# A nanobody against a MoaD family protein

The target is a MoaD family protein from Syntrophomonadaceae.

Target sequence: MKVLFFATLRKVTGCTETEVHGPADLEGVLRELGARYGSAFKEKVFPDGQLSRDVMVMINGHAVEHLGGSKAVVNEDDTIAIFPRLAGG

Starting nanobody, numbered sequentially along the chain: QVQLQESGGGSVQPGGSLTLSCAASGYTYKPLAMGWFRQAPGKENEGVAAIYFEVGLLTYADSVKGRFTISRDNAKDTVYLRMNSLKPEDTAIYYCASLVWDSADKTYYIYWGQGTQVTVSS

Backbone model:
Amino acid sequence: MKVLFFATLRKVTGCTETEVHGPADLEGVLRELGARYGSAFKEKVFPDGQLSRDVMVMINGHAVEHLGGSKAVVNEDDTIAIFPRLAGG
Amino acid sequence: QVQLQESGGGSVQPGGSLTLSCAASGYTYKPLAMGWFRQAPGKENEGVAAIYFEVGLLTYADSVKGRFTISRDNAKDTVYLRMNSLKPEDTAIYYCASLVWDSADKTYYIYWGQGTQVTVSS
């Protein structure tokens, strides 16, 4: 699946997009991204193993709050967007 | 195709009020969210307020909480930013932005307005 980063998250990851393959839910995707981008990413997006209240995550245009939060199902052809709830630029 | 037109900017004294409007048109896909961003001279663009339509979520920068209110006209593609108790620190160009999911391209686009100046000076 494709993962897009917006605003300050682009500085944290050093990229506008990446790909993640294998995980079946959002938690698995976030764990992989935490492994790639380190503590700065984890603190902003996935502190203490929980999806931060300061970010918005969407799967194919739908907020994950309607899809089961961190347990939201993901498919290999999905496009996930991650951005601060108050995106800056 | 998508066009965002801001209006309502101007000059006010500290403690004054302004309401910004952002009229949107030309969508092929309905927006997921709209928001207001600002850029002061010599500073980076910062988020001010946003509304996420699917979940009905309103978000604000800490610096504007309790003073600014974002709202939407449900019958129109128009969002507003009511700004009360304005401070010199609020001086900036204010931009409207819109987030769209394009199901054909399977990606997200952000559209920006041209900006409207807000100046707060004593």

Every structure and change in binding described here is a computational prediction, not an experimental observation.

## CDR3 and its partner loops

Problem: What happens when the binder's CDR3 is changed from W to L at position 101?

Solution: Predicted affinity is far lower. W101 packs against target N60, G61 and T79 and hydrogen-bonds to the N60 backbone, whereas leucine reaches only N60. A broad ring seems necessary to span this patch. The starting design remains the current lead.

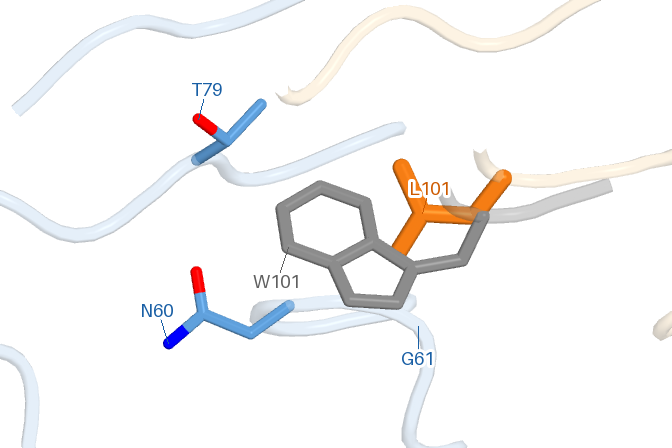
W to L at position 101 beside target N60, G61 and T79, with the old side chain gray, the new one orange and target residues blue. Throughout, dashed lines are the polar contacts of just the one model drawn; some don't hold up in repeat predictions, and the text doesn't count them.

Problem: How does a mutant fare with Y to R at position 52, T to R at 59, Y to I at 108 and I to T at 110?

Solution: Predicted affinity is about the same, so the lead stays. The pose shifts. Binder Y108's hydrogen bonds to the target backbone vanish, as does position 110's contact with target F6, but the arginines form salt bridges with target E65 and D54. These gains and losses may cancel.

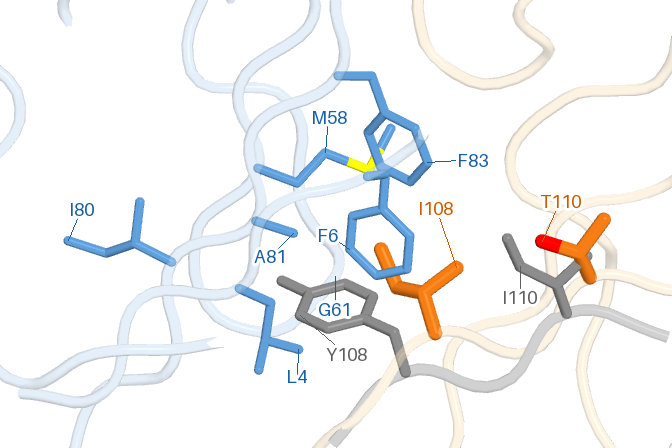
Y to I at position 108 and I to T at 110, with target F6, M58, A81 and F83.

Problem: What follows from K to R at position 30 in CDR1, with I to Y at 110 in CDR3?

Solution: The pair is predicted to be tolerated, without displacing the lead. Position 30 has no steady contact either way. Y110 keeps isoleucine's contact with target F6, reaches G88 and G89, and hydrogen-bonds to the A87 backbone. The added contacts do not explain the flat result.

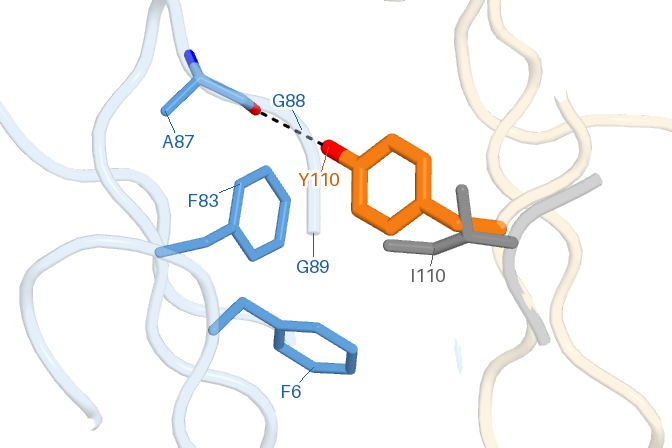
I to Y at position 110, with target F6, F83, A87, G88 and G89.

## CDR2 and the surrounding contacts

Problem: Consider K to R at position 30, L to I at 58, T to I at 59 and L to I at 99. How does this mutant compare?

Solution: The modelled interaction gets stronger, and all four swaps enter the current lead. Binder I59 gives up threonine's hydrogen bond to the target R85 backbone but packs against both R85 and L86, a plausible nonpolar gain. I99 keeps target F83 and loses M58, which binder Y52 now touches. Binder positions 30 and 58 make no steady contact. No single swap can be credited.

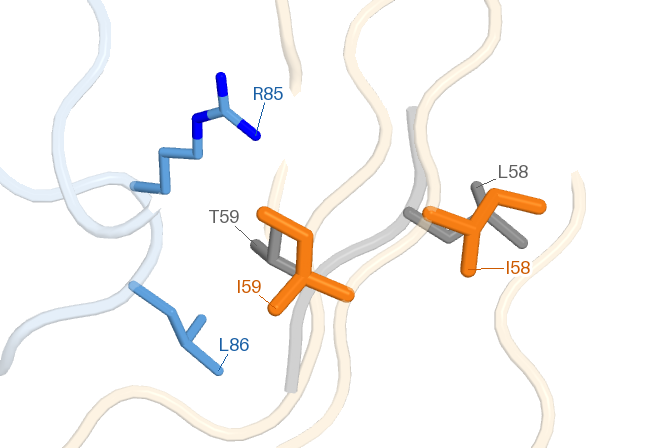
T to I at position 59 and L to I at 58, with target R85 and L86.

Problem: What about L to F at position 32, E to N at 54, K to E at 106 and Y to N at 108?

Solution: This mutant is far inferior by the computed score, and no reliable complex emerges. In the lead, binder K106 forms a salt bridge with target D77, which glutamate would probably repel. Asparagine also lacks the ring that Y108 lays against target M58, G61, T79 and A81. The blame cannot be divided among the swaps.

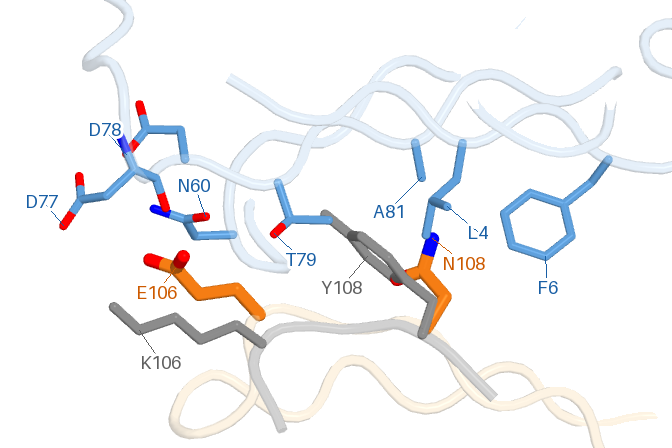
Y to N at position 108 and K to E at 106, laid onto the lead's pose, with target D77, T79 and A81.

Problem: What does E to L at position 54 do alone?

Solution: It is predicted to be severely damaging. Binder E54 hydrogen-bonds to target H62 and the A63 backbone, and packs against H62 and H66. Leucine only grazes target G61 and H66. Its side chain cannot accept hydrogen bonds, which probably matters beside these histidines.

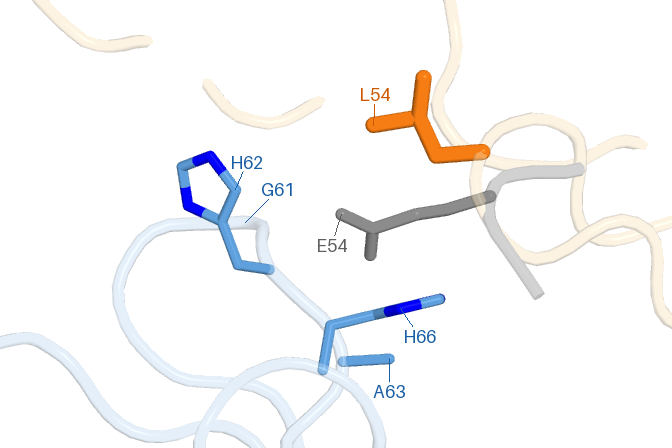
E to L at position 54, with target G61, H62, A63 and H66.

Problem: How do E to Y at position 54 and W to T at 101 fare together?

Solution: Predicted affinity is much lower, and the model cannot place the binder with confidence. Tyrosine removes the carboxylate beside target H62, while threonine is probably too small to cover target N60, G61 and T79. Either could contribute.

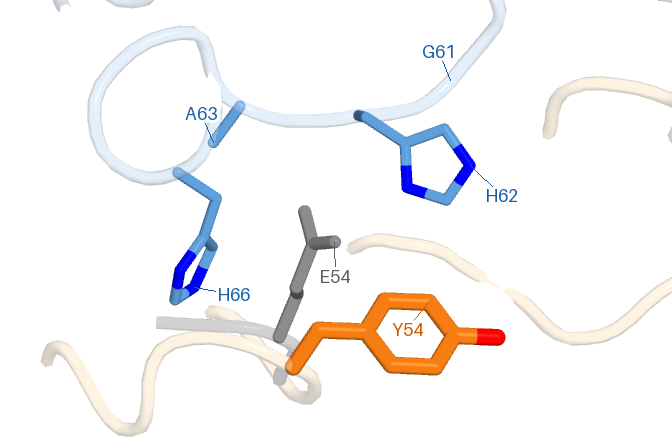
E to Y at position 54, laid onto the lead's pose, with target G61, H62, A63 and H66.

## Around target N60 and G61

Problem: What is the effect of P to R at position 31 in CDR1?

Solution: Predicted affinity is higher, making this the current lead. Neither residue touches the target steadily. However, the neighbouring binder R30 now packs against target G61 and hydrogen-bonds to the N60 and G61 backbones, while binder W101 loses its bond to N60. Removing the rigid proline may let the loop bring R30 into place.

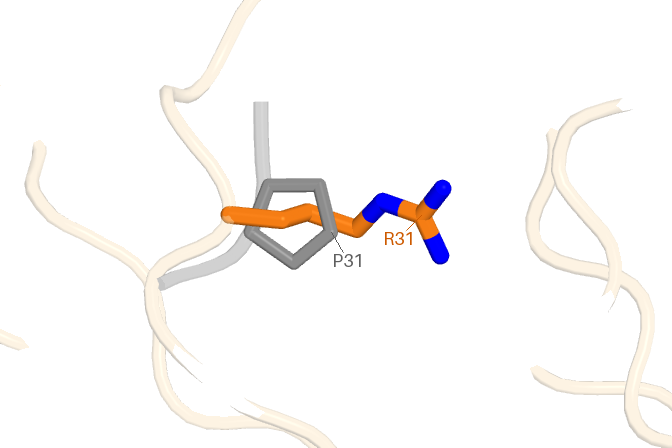
P to R at position 31, with no target residue close enough to be drawn.

Problem: How does Y to Q at position 108 compare?

Solution: The modelled interaction gets weaker. Binder Y108 packs against target M58, G61, T79 and A81 and hydrogen-bonds to the backbones of M58, N60, G61 and T79. Glutamine touches only target F6. Polarity alone seems a poor substitute for tyrosine's shape and reach.

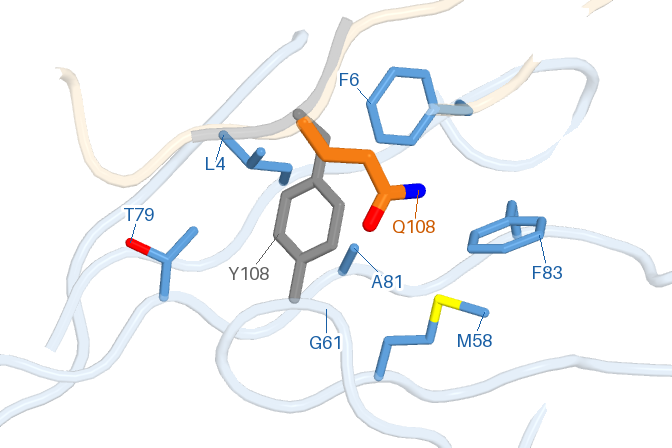
Y to Q at position 108, with target F6, M58, G61, T79 and A81.

Problem: What comes of E to I at position 54?

Solution: The mutant is inferior by the computed score. Isoleucine packs against target H62 and A63 but makes none of glutamate's hydrogen bonds. As with leucine, a nonpolar side chain appears ill suited here. The loss is smaller, perhaps because more packing survives, though the lead also differs.

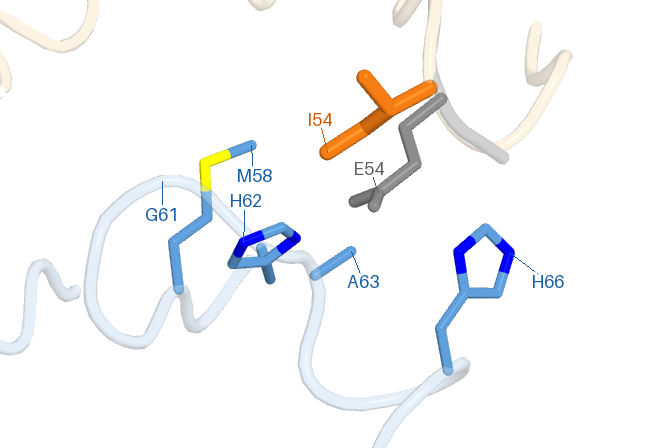
E to I at position 54, with target H62, A63 and H66.

Problem: Take L to S at position 32, V to T at 55, L to A at 57 and Y to L at 108. What results?

Solution: Predicted affinity is far lower. The pose shifts, and binder S32 and T55 gain hydrogen bonds to the target's G61 backbone and H66, respectively. But A57 loses target R85, and L108 packs against target F6, M58 and A81 without tyrosine's hydrogen bonds. The new bonds apparently cannot make up for the losses.

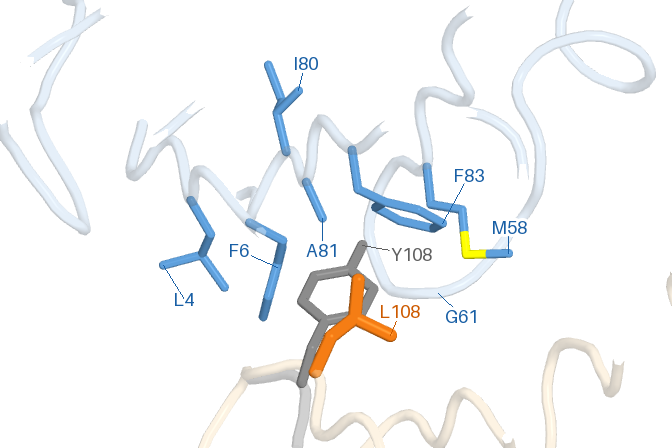
Y to L at position 108, with target F6, M58, G61, A81 and F83.

## The strand face and the target's tail

Problem: What happens with Y to F at position 52 in CDR2?

Solution: The swap is predicted to be damaging. Binder Y52 packs against target M56, M58, F83 and R85 and hydrogen-bonds to the R85 backbone. Phenylalanine retains only M56. Since only a hydroxyl is removed, that group probably holds the ring in position.

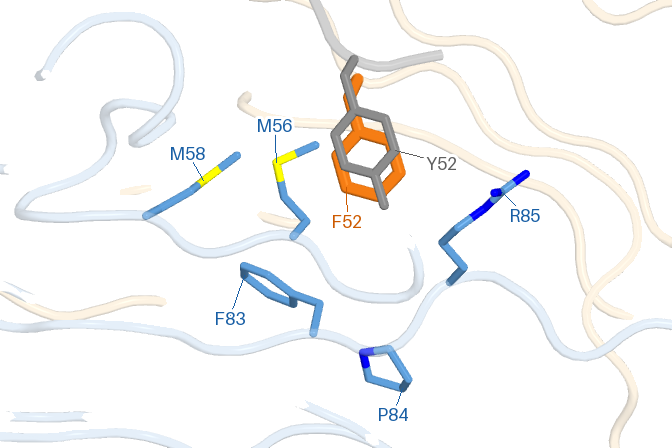
Y to F at position 52, with target M56, M58, F83 and R85.

Problem: Now combine Y to F at position 52, L to N at 57, W to Y at 101 and Y to G at 108. How does the mutant fare?

Solution: It is far inferior by the computed score, with no dependable binding pose. Two swaps alter residues that touch target R85, another shrinks the ring over target N60 and G61, and glycine removes the side chain at 108 altogether. The losses probably accumulate.

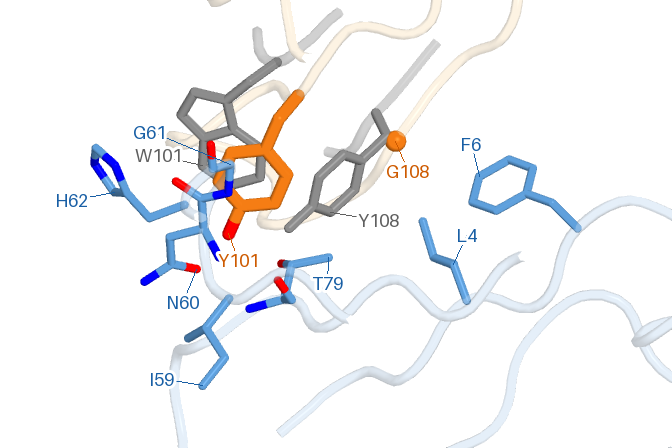
Y to G at position 108 and W to Y at 101, laid onto the lead's pose, with target N60, G61 and T79.

Problem: What follows from R to E at position 30, I to Y at 99, Y to F at 108 and I to T at 110?

Solution: The modelled interaction gets much weaker. Binder F108 preserves tyrosine's packing and adds target L4 and F6, yet loses its hydrogen bonds. E30 loses arginine's bonds to target N60 and G61, and T110 only brushes target F6. Y99 gains a bond to the target A87 backbone. The lost bonds are plausible causes, although none is isolated.

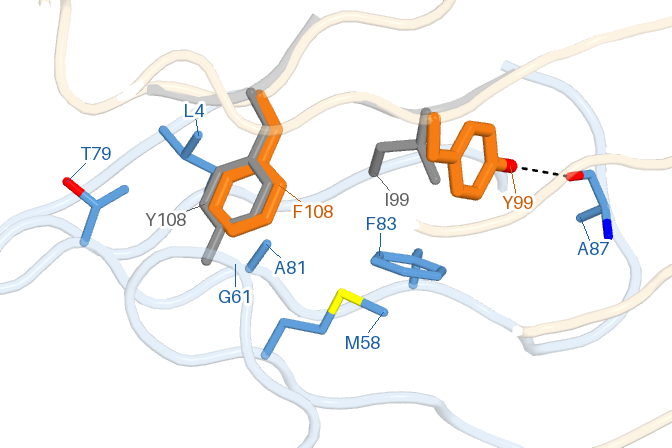
Y to F at position 108 and I to Y at 99, with target L4, M58, F83 and A87.

Problem: How does the lead respond to Y to F at position 29 and I to Y at 110?

Solution: The pair is predicted to be advantageous, and both swaps join the current lead. Position 29 has no steady contact before or after. Binder Y110 keeps target F6 and adds packing and a backbone hydrogen bond at G89, which binder F37 and W112 now also touch. The longer side chain may secure the target's tail, but it brought no gain in an earlier pairing, so the credit is uncertain.

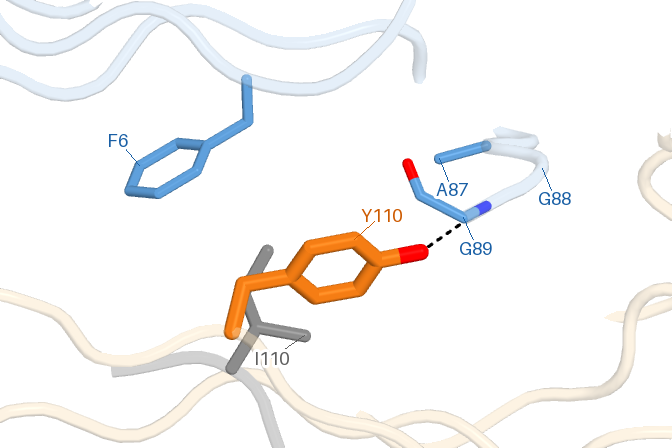
I to Y at position 110, with target F6, A87, G88 and G89.

## The patch around target M58, G61 and T79

Problem: What does L to W at position 32 in CDR1 do?

Solution: Predicted affinity is much lower. Binder L32 rests against target M58 and G61, whereas tryptophan finds no steady contact. Binder R30 also loses G61, and Y52 loses M58. The large ring probably does not fit and disturbs its neighbours.

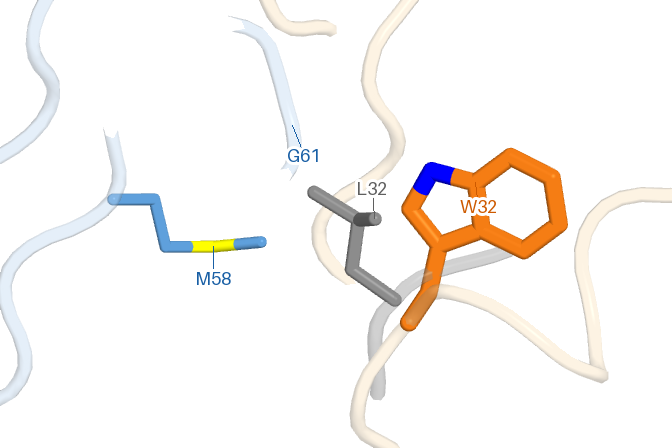
L to W at position 32, with target M58 and G61.

Problem: What about L to V at position 57 with W to K at 101?

Solution: The modelled interaction gets far weaker, and no credible pose is found. Valine shortens the side chain that meets target R85. Lysine puts a flexible, charged chain where a flat ring covered target N60, G61 and T79. This fits a need for tryptophan, though valine may contribute.

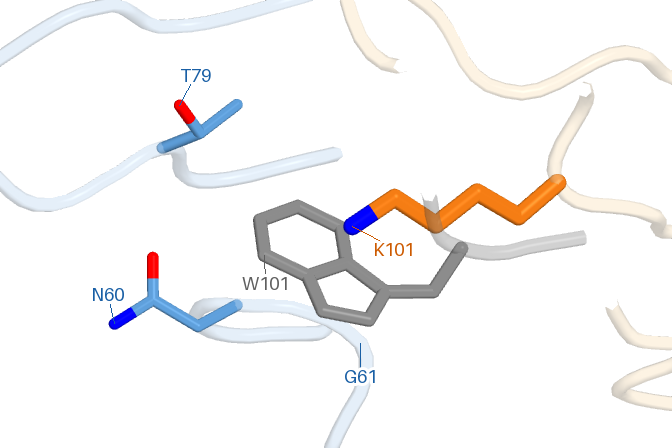
W to K at position 101, with target N60, G61 and T79.

Problem: How does a mutant with I to T at position 59 and Y to R at 108 compare?

Solution: The pair is predicted to be highly damaging, and the binder's placement becomes uncertain. Threonine at 59 was compatible with the starting pose, so suspicion falls more on arginine, which brings a charge to the largely nonpolar patch of target F6, M58 and A81.

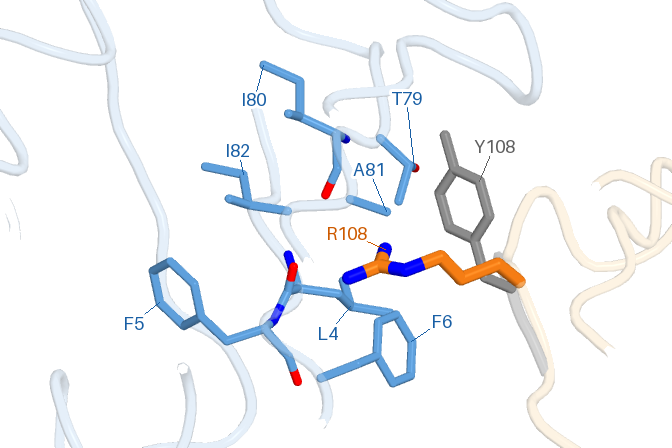
Y to R at position 108, laid onto the lead's pose, with target L4, F6, T79 and A81.

## What this target wants

The best design is far superior to the start by the computed score, and its interface is predicted with confidence. It carries Y to F at position 29, K to R at 30, P to R at 31, L to I at 58, T to I at 59, L to I at 99 and I to Y at 110.

Final sequence: QVQLQESGGGSVQPGGSLTLSCAASGYTFRRLAMGWFRQAPGKENEGVAAIYFEVGLIIYADSVKGRFTISRDNAKDTVYLRMNSLKPEDTAIYYCASIVWDSADKTYYYYWGQGTQVTVSS

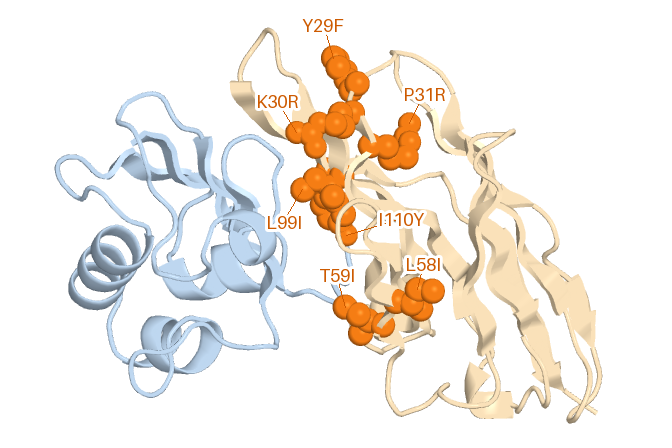
The whole final complex, with the target pale blue, the binder pale orange and side chains that differ from the start as orange spheres.

The predictions favor a binder that covers the target's nonpolar strand face while hydrogen-bonding to nearby backbone. Binder Y108 does both around target M58, G61 and T79, and Y52 does both around F83 and R85. Binder W101 supplies a broad ring over target N60 and G61, L32 a medium-sized nonpolar contact with M58, and E54 a hydrogen-bond acceptor for H62.

The predictions also favor arginine over proline at binder position 31, apparently helping R30 reach the target backbone. Support is less direct for K106 opposite target D77, L57 and I59 against R85, I99 against F83, and Y110 between F6 and the tail.

They argue against shrinking binder W101, enlarging L32, making position 54 nonpolar or removing Y52's hydroxyl. Replacing Y108 is also disfavored, and is tolerated only in one mutant with a shifted pose and new salt bridges.